Designing a minibinder against the flagellar secretion chaperone FliS

The target is the flagellar secretion chaperone FliS from Spirochaetota: MSDNKQAQSYLEMKVKTASPIQLVLMLYDKAIVCLSTAIELLNKKSLKFDAINNNVIRAQDIVSELMLSLDFDQGGQIAQNLFAIYDYCMQQMIDGNIKKDPEMLKVVLNILTDLRAAWAEVEKKNSSMKPANSNNSDGSSINFKV

The starting minibinder is: MSEAEEKFYMFQLQPLAVAIFLMKQIKKMPPSVRRKGYKLLAEDLEGFIEIIKSRDFSDEIGKEQREEAIDQAEEIIDEIEDKLEELDQ

In silico complex, binder last:
């Protein structure tokens, strides 16, 4: 393996050893940033409609990835509840973008922020079982969730 | 972590994150509906535990993650029971 291949393989291994929870948190952070940007532009009465649309669509893509990752056989009713939450978020983002209504986008932003906090609590509990063994909080399951 | 292990880990942890999220939303509801919200969530978590216990895990990682998910779900159920007791006062 060349020196470039060794460096590339090492970086790929570090990403692949990241906790799946950390990957989920990264997805929520990206969606939150996208929605926050679109809301800010809308509140300023910005005419940058391409930027607003692109940010809302990116957030939609992320939520779609999360919806496709659901396993109703394993999660039962709770997974069905999460699907309904994501579906509601999708409807609010679609309608909010069409209407240029930042309040509809803010409803989604608040939901995703609360879900992120819930995931962070799950991640904290996993890392507290054995602090040395929980050092792999960075996951690399992004391709599965798309 | 393998693709199958990552998928399994995520599927077990998503319901816990949703339960924590729903606990927060139920707390914001008027008292007239809060009791029903907590009872429904506890029933959902009990169903989740039964599903997880019924799965056949032949590897060490699957067993450990199953036990952690059950422990977290039971902790949330205990918290719900405390909240229900507070509402009965």
């Amino acid at each position: 393996m060349s020196d470039n291949k060794q460096a590339q393989s090492y970086l790929e291994m570090k990403v692949k050893t990241a906790s799946p929870i950390q990957l989920v948190l990264m997805l929520y952070d990206k969606a939150i940033v996208c929605l926050s940007t679109a809301i800010e532009l809308l509140n300023k009465k910005s005419l940058k409609f391409d930027a607003i649309n692109n940010n809302v669509i990116r957030a939609q893509d992320i939520v779609s990835e999360l919806m496709l990752s659901l396993d109703f056989d394993q999660g039962g009713q709770i997974a069905q509840n999460l699907f309904a939450i994501y579906d509601y978020c999708m409807q609010q983002m679609i309608d909010g973008n069409i209407k240029k209504d930042p309040e509809m986008l803010k409803v989604v932003l608040n939901i995703l922020t609360d879900l992120r906090a819930a995931w962070a609590e799950v991640e904290k509990k996993n890392s507290s079982m054995k602090p040395a063994n929980s050092n792999n909080s960075d996951g690399s399951s992004i391709n599965f969730k798309v | 972590m393998s693709e199958a292990e990552e998928k399994f880990y995520m599927f077990q942890l998503q319901p816990l994150a949703v339960a924590i999220f729903l606990m927060k939303q139920i707390k914001k509801m008027p008292p007239s509906v809060r009791r029903k919200g907590y009872k429904l969530l506890a029933e959902d978590l009990e169903g989740f535990i039964e599903i997880i216990k019924s799965r056949d895990f032949s590897d060490e990682i699957g067993k450990e993650q199953r036990e952690e998910a059950i422990d977290q779900a039971e902790e949330i159920i205990d918290e719900i029971e405390d909240k229900l007791e507070e509402l009965d006062q």

All structures and effects described here are predictions from a model, and real binding may differ.

Round 1 makes the replacement F48R in the binder's second helix, and computed binding goes down. Neither the start nor this variant has a reliably predicted position on the target, so contacts cannot explain the difference. The starting sequence remains the best design so far.

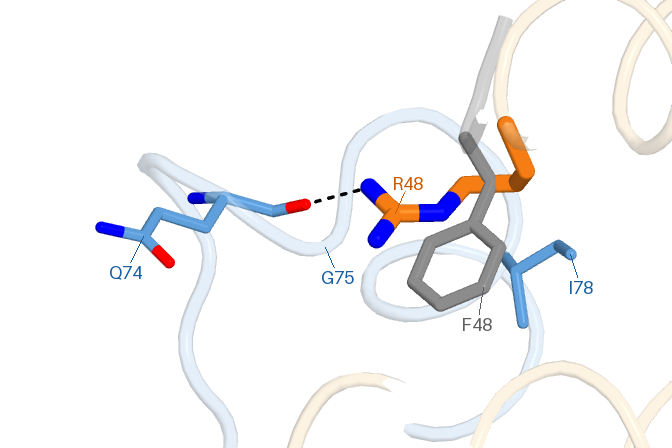
Binder replacement F48R near target Q74, G75 and I78, with the old side chain in gray, the new one in orange and target residues in blue. Only one of the repeated predictions is pictured each time, with dashes for its possible hydrogen bonds; a bond that most other predictions lack is treated as absent in the text.

Round 2 tries Y9M/K24H in the first helix, and predicted binding is essentially unchanged. An aromatic ring gives way to a flexible chain, and a positive charge to a mostly neutral ring. The binder's placement is still uncertain, and neither replacement is kept.

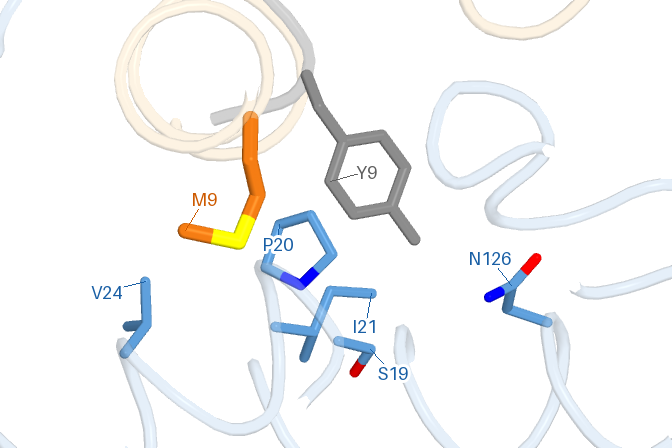
Y9M with target residues S19, P20, I21, V24 and N126.

With E3Q/F11V/L13Q in round 3, also in the first helix, computed binding stays about level. Contacts do emerge: binder V11 lies against target D71 and Q74, while binder Q13 rests on target I21, W119 and V122 and hydrogen-bonds to N126. Binder Q3 makes no lasting contact. These contacts bring no net gain, and the starting sequence stays.

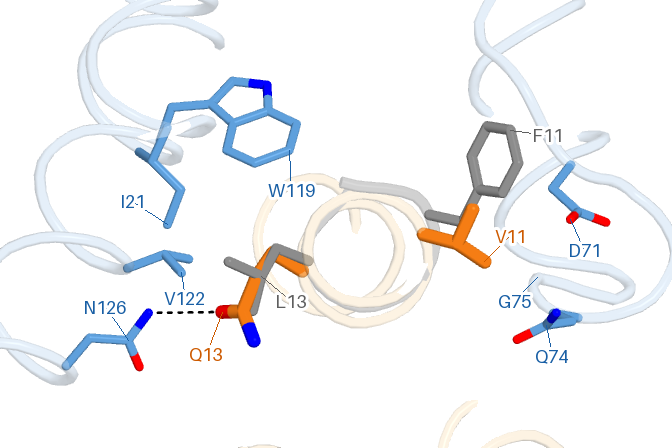
L13Q and F11V with target residues I21, D71, Q74, G75, W119, V122 and N126.

Round 4, E6A/D44V, is computed to be unfavorable. It removes a negative charge from each of the binder's first two helices. With no dependable model of the complex, the loss cannot be traced to a contact, and the pair is dropped.

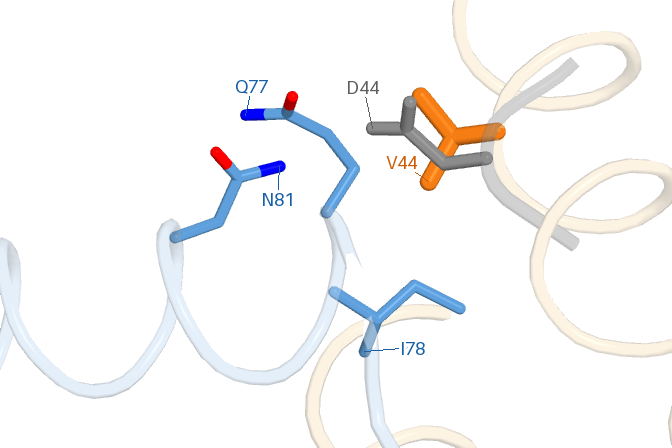
D44V with target residues Q77, I78 and N81.

Round 5 combines A17R/V18I/F48I, and predicted binding is weaker. Two side chains in the binder's first helix grow, and the second helix loses an aromatic ring. Again the binder finds no clear position, which leaves the cause open. The start is still the best design so far.

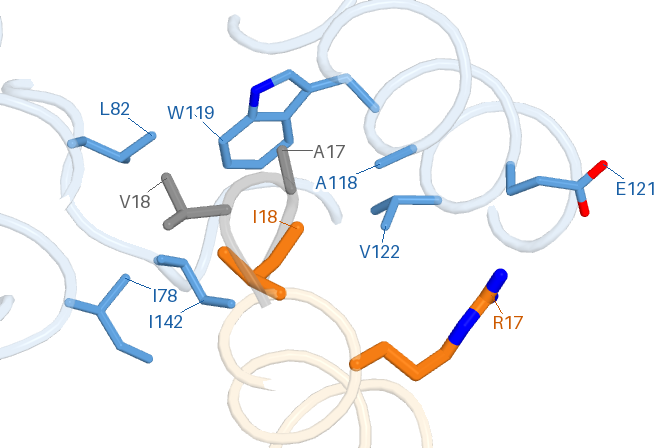
V18I and A17R with target residues including I78, L82, A118, W119, E121 and V122.

In round 6, L13F/D71A/Q72I, computed binding goes up. The binder now takes a defined position, with its F13 against target W119 and V122. In its third helix, A71 touches target M129, and I72 meets K125, N126 and M129. A larger ring and two newly nonpolar side chains plausibly suit the hydrophobic parts of this surface, though their separate shares are unknown. This becomes the best design so far.

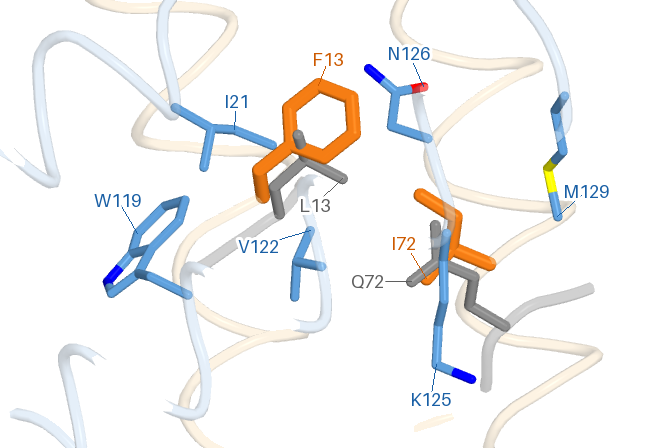
L13F and Q72I with target residues I21, W119, V122, K125, N126 and M129.

Round 7 introduces F21V/F48V/E68G, and predicted binding is much weaker. Beforehand, binder F21 sits against target I85, I111, D114 and L115, binder F48 grazes target I78, and binder E68 forms a salt bridge with target K130. Afterward the defined position is gone. Lost hydrophobic bulk, the lost charge pair and a helix-loosening glycine could each contribute. The round 6 design stands.

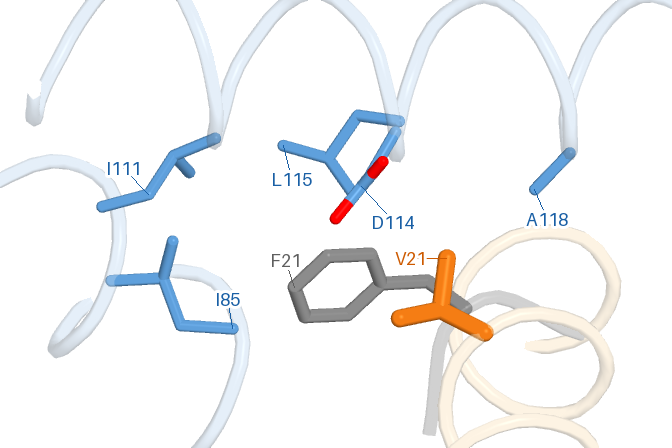
F21V with target residues I85, I111, D114, L115 and A118.

Round 8, F8R/Q14T, is computed to be favorable. Binder position 8 has no stable contact with either side chain. Binder Q14 touches target L82 and W119 and hydrogen-bonds to Y86, whereas the shorter T14 keeps only W119. Binder F13 also reaches target N126. A smaller residue may let the first helix seat better, but the contacts do not clearly account for the gain. Both replacements are carried forward.

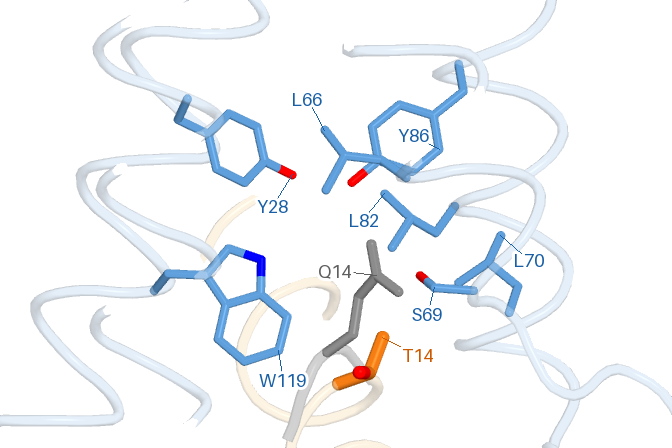
Q14T with target residues including L82, Y86 and W119.

Round 9 makes P15T alone, and predicted binding is stronger. Both side chains lie against target I78. Proline lacks the backbone NH that a helix uses for hydrogen bonding, so threonine may give the first helix a more regular shape. Nearby, binder F11 gains target A79 and binder R55 hydrogen-bonds to the backbone of target Q74, while binder M10 leaves target V24. T15 joins the best design so far.

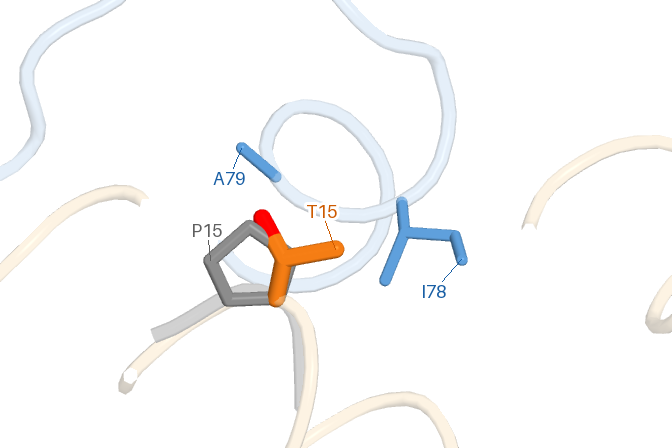
P15T with target residues I78 and A79.

With Y9T in round 10, computed binding goes down sharply. The ring of binder Y9 rests against target P20, a common pairing of aromatic and proline rings, and threonine holds no contact there. New contacts from binder F11 to target L70 and D71 do not compensate. The short, branched side chain probably lacks the reach, and it may also suit the helix less well. Y9 stays.

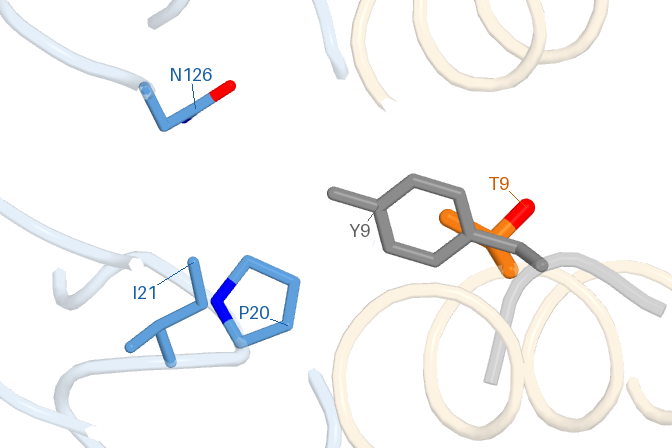
Y9T with target residues P20, I21 and N126.

Round 11, F13L/A19G/L45F, is computed to be strongly unfavorable. Binder L13 still meets target I21 and V122, but touches W119 in place of N126. Binder G19 loses the alanine's faint contact with target I78, while position 45 keeps touching I78. Binder R8 gains target Q74, but binder Y9 and L16 lose target P20 and V122, respectively. The smaller residue at 13, a flexible glycine or crowding at 45 could be responsible. None is kept.

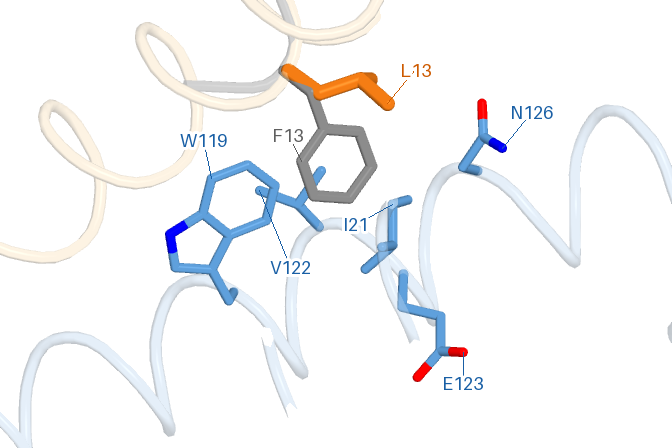
F13L with target residues I21, W119, V122, E123 and N126.

Round 12 brings V18A/L22F/E68D, and computed binding goes up. Binder L22 only brushes target N81, but F22 spreads across I78, N81, L82 and I85. One helical turn away, binder A18 keeps target L82 and gives up I78, perhaps making room for the ring. Binder D68 forms a salt bridge with target K130, where E68 had been touching N126. Among other shifts, binder I20 gains target K125, and binder F11 moves from target G75 and A79 to S69 and D71. All three replacements enter the best design so far.

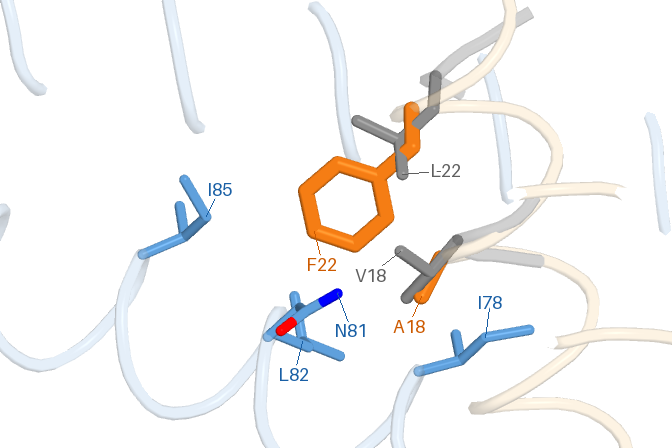
L22F and V18A with target residues I78, N81, L82 and I85.

Round 13 reverses one of them, F22L, and predicted binding is weaker. Leucine retains target N81 but loses the hydrophobic I78, L82 and I85. Since nothing else is replaced, this shows that the model prefers phenylalanine in this setting, probably because its ring covers the nonpolar patch. F22 is retained.

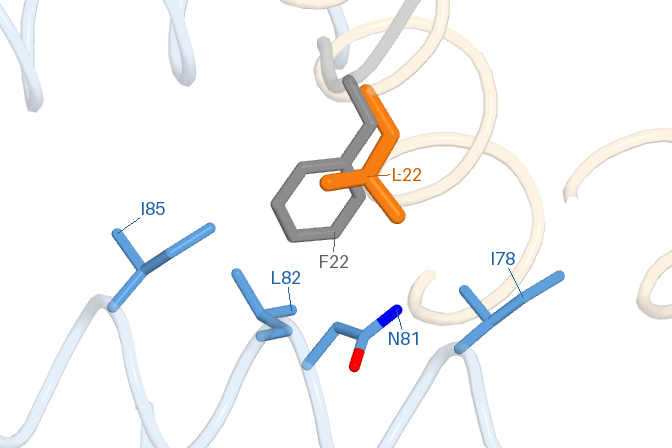
F22L with target residues I78, N81, L82 and I85.

For F21L in round 14, predicted binding is far weaker. Leucine still touches target D114 and L115 but no longer reaches I85 and I111. Farther away, binder I51 loses target Q74, and binder E64 loses its salt bridge with target K130. Hydrophobicity alone seems insufficient here: the site appears to need the ring's size and shape, which also fits the result with valine in round 7. F21 stays.

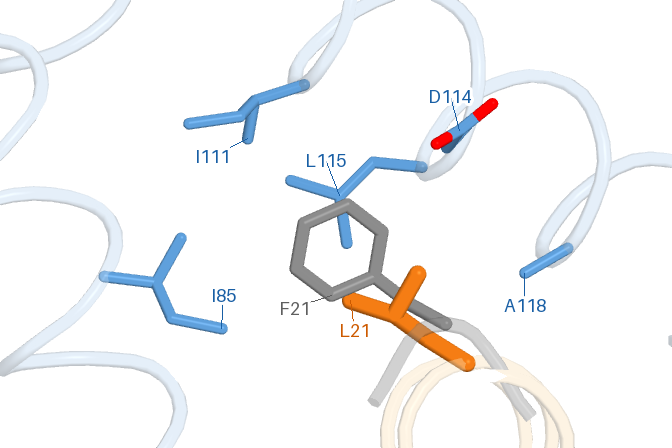
F21L with target residues I85, I111, D114, L115 and A118.

In round 15, E3H/A19E/I76V, computed binding goes down steeply. Binder position 3 stays clear of the target, and position 76 only skims target K125 either way. Binder E19 presses against target I78, which alanine hardly touched. Meanwhile binder F22 and L41 lose I78, and binder I20 loses target K125. A charged group intruding on a hydrophobic contact is a likely cause, though it is not tested alone. The round 12 design remains the best so far.

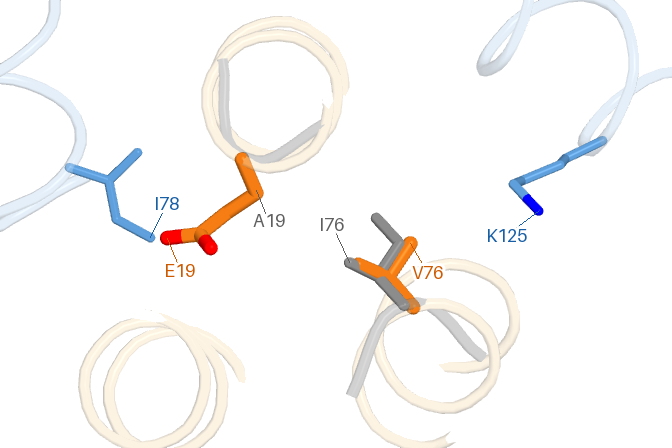
A19E and I76V with target residues I78 and K125.

Round 16, F11N, is computed to be favorable. Binder F11 touches target S69 and D71, and asparagine keeps only D71. Binder Q12 gains target Q74, while binder F22 slips off target I78. A small polar amide may suit this polar stretch better than a bulky ring does, although no new hydrogen bond appears to confirm that. N11 is carried forward.

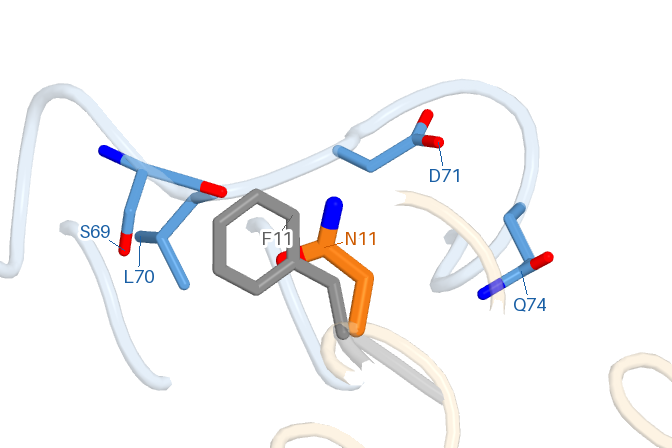
F11N with target residues S69, L70, D71 and Q74.

Round 17 tries K24E/I52A/E79Q, and predicted binding is weaker. Reversing the charge at binder position 24 removes a salt bridge with target E121, and A52 scarcely reaches target Q74, which isoleucine lay against. Binder Q79 avoids the glutamate's like-charge approach to target E121 but gives up a salt bridge with K125. Some packing is gained elsewhere, including binder Y9 with target P20, while binder R8 loses a backbone hydrogen bond to target Q74. The broken charge pairs may explain the decline, but no replacement is isolated, and none is kept.

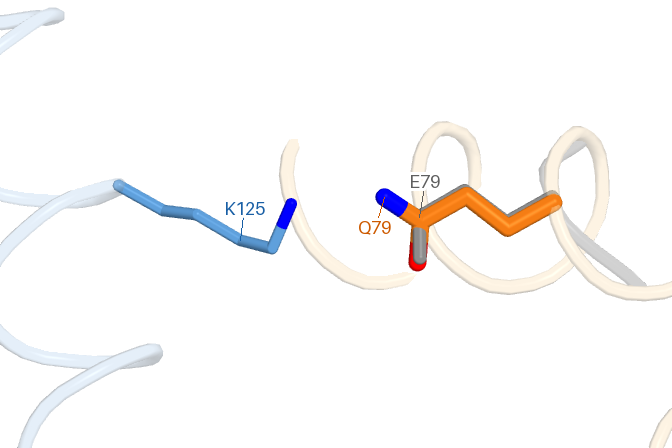
E79Q with target residue K125.

Round 18 makes E75S in the third helix, and computed binding hardly moves. The binder's salt bridge with target K125 becomes a hydrogen bond to the same lysine. A neutral polar partner seems to serve about as well, perhaps because binder E79 still supplies a negative charge. The best design so far keeps E75.

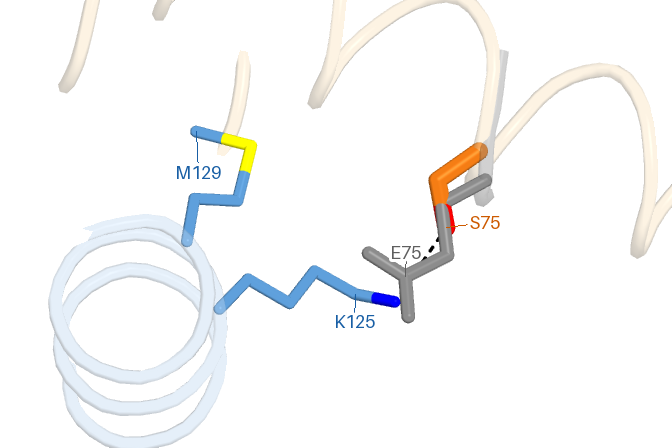
E75S with target residues K125 and M129.

Round 19, R8A/L16Q/F21L, is computed to be highly unfavorable. Binder A8 loses the backbone hydrogen bond to target Q74 and only brushes D71 and Q74, while position 16 stays at the fringe of target V122. Binder L21 again fails to reach target I85 and I111. Binder A17 gains target A118, but binder Q12, I20 and L41 each lose a contact. Given round 14, F21L could account for much of the drop. The replacements are discarded.

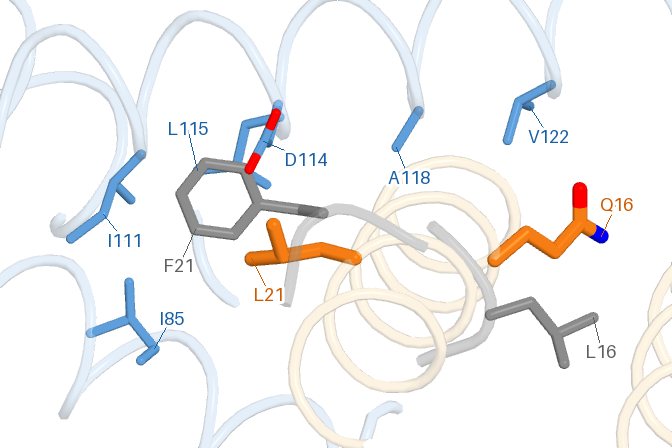
F21L and L16Q with target residues I85, I111, D114, L115, A118 and V122.

The best design overall is that of round 16, carrying F8R/F11N/L13F/Q14T/P15T/V18A/L22F/E68D/D71A/Q72I. Its interface is modelled with confidence, and its predicted binding is much stronger than that of the start.

Its sequence is: MSEAEEKRYMNQFTTLAAAIFFMKQIKKMPPSVRRKGYKLLAEDLEGFIEIIKSRDFSDEIGKEQREDAIAIAEEIIDEIEDKLEELDQ

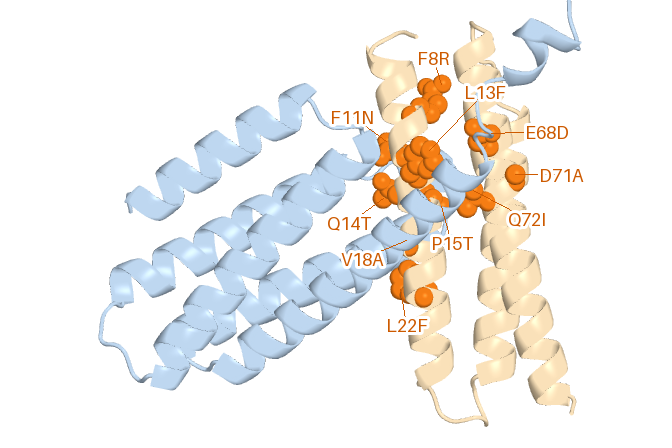
The whole final complex, with the target in pale blue, the binder in pale orange and side chains that differ from the start as orange spheres.

For this target, the predictions favor a binder whose first helix presents aromatic rings to hydrophobic patches. The clearest cases are binder F21, against target I85, I111 and L115, and binder F22, against target L82 and I85; leucine does worse at both. Binder F13, against target I21, W119 and V122, fits the pattern, though it is only tested alongside other replacements. Tyrosine is favored over threonine at binder position 9, even though its contact with target P20 comes and goes.

Between the rings, the predictions favor modest side chains: threonine over proline at binder position 15, asparagine over phenylalanine at 11 and, less certainly, T14 and A18. Binder L41 and L45 cover target I78, and binder A71 and I72 offer nonpolar surface to target M129. Around these contacts, binder K24 and K28 pair with target E121 and D114, and binder E75 and E79 pair with target K125, although serine serves about as well at 75.

The predictions argue most firmly against shrinking the rings at binder positions 9, 21 and 22. On the weaker evidence of combined replacements, they also argue against glycine within the helices, a new charge at binder position 19 beside target I78, and a negative charge at binder position 24 facing target E121.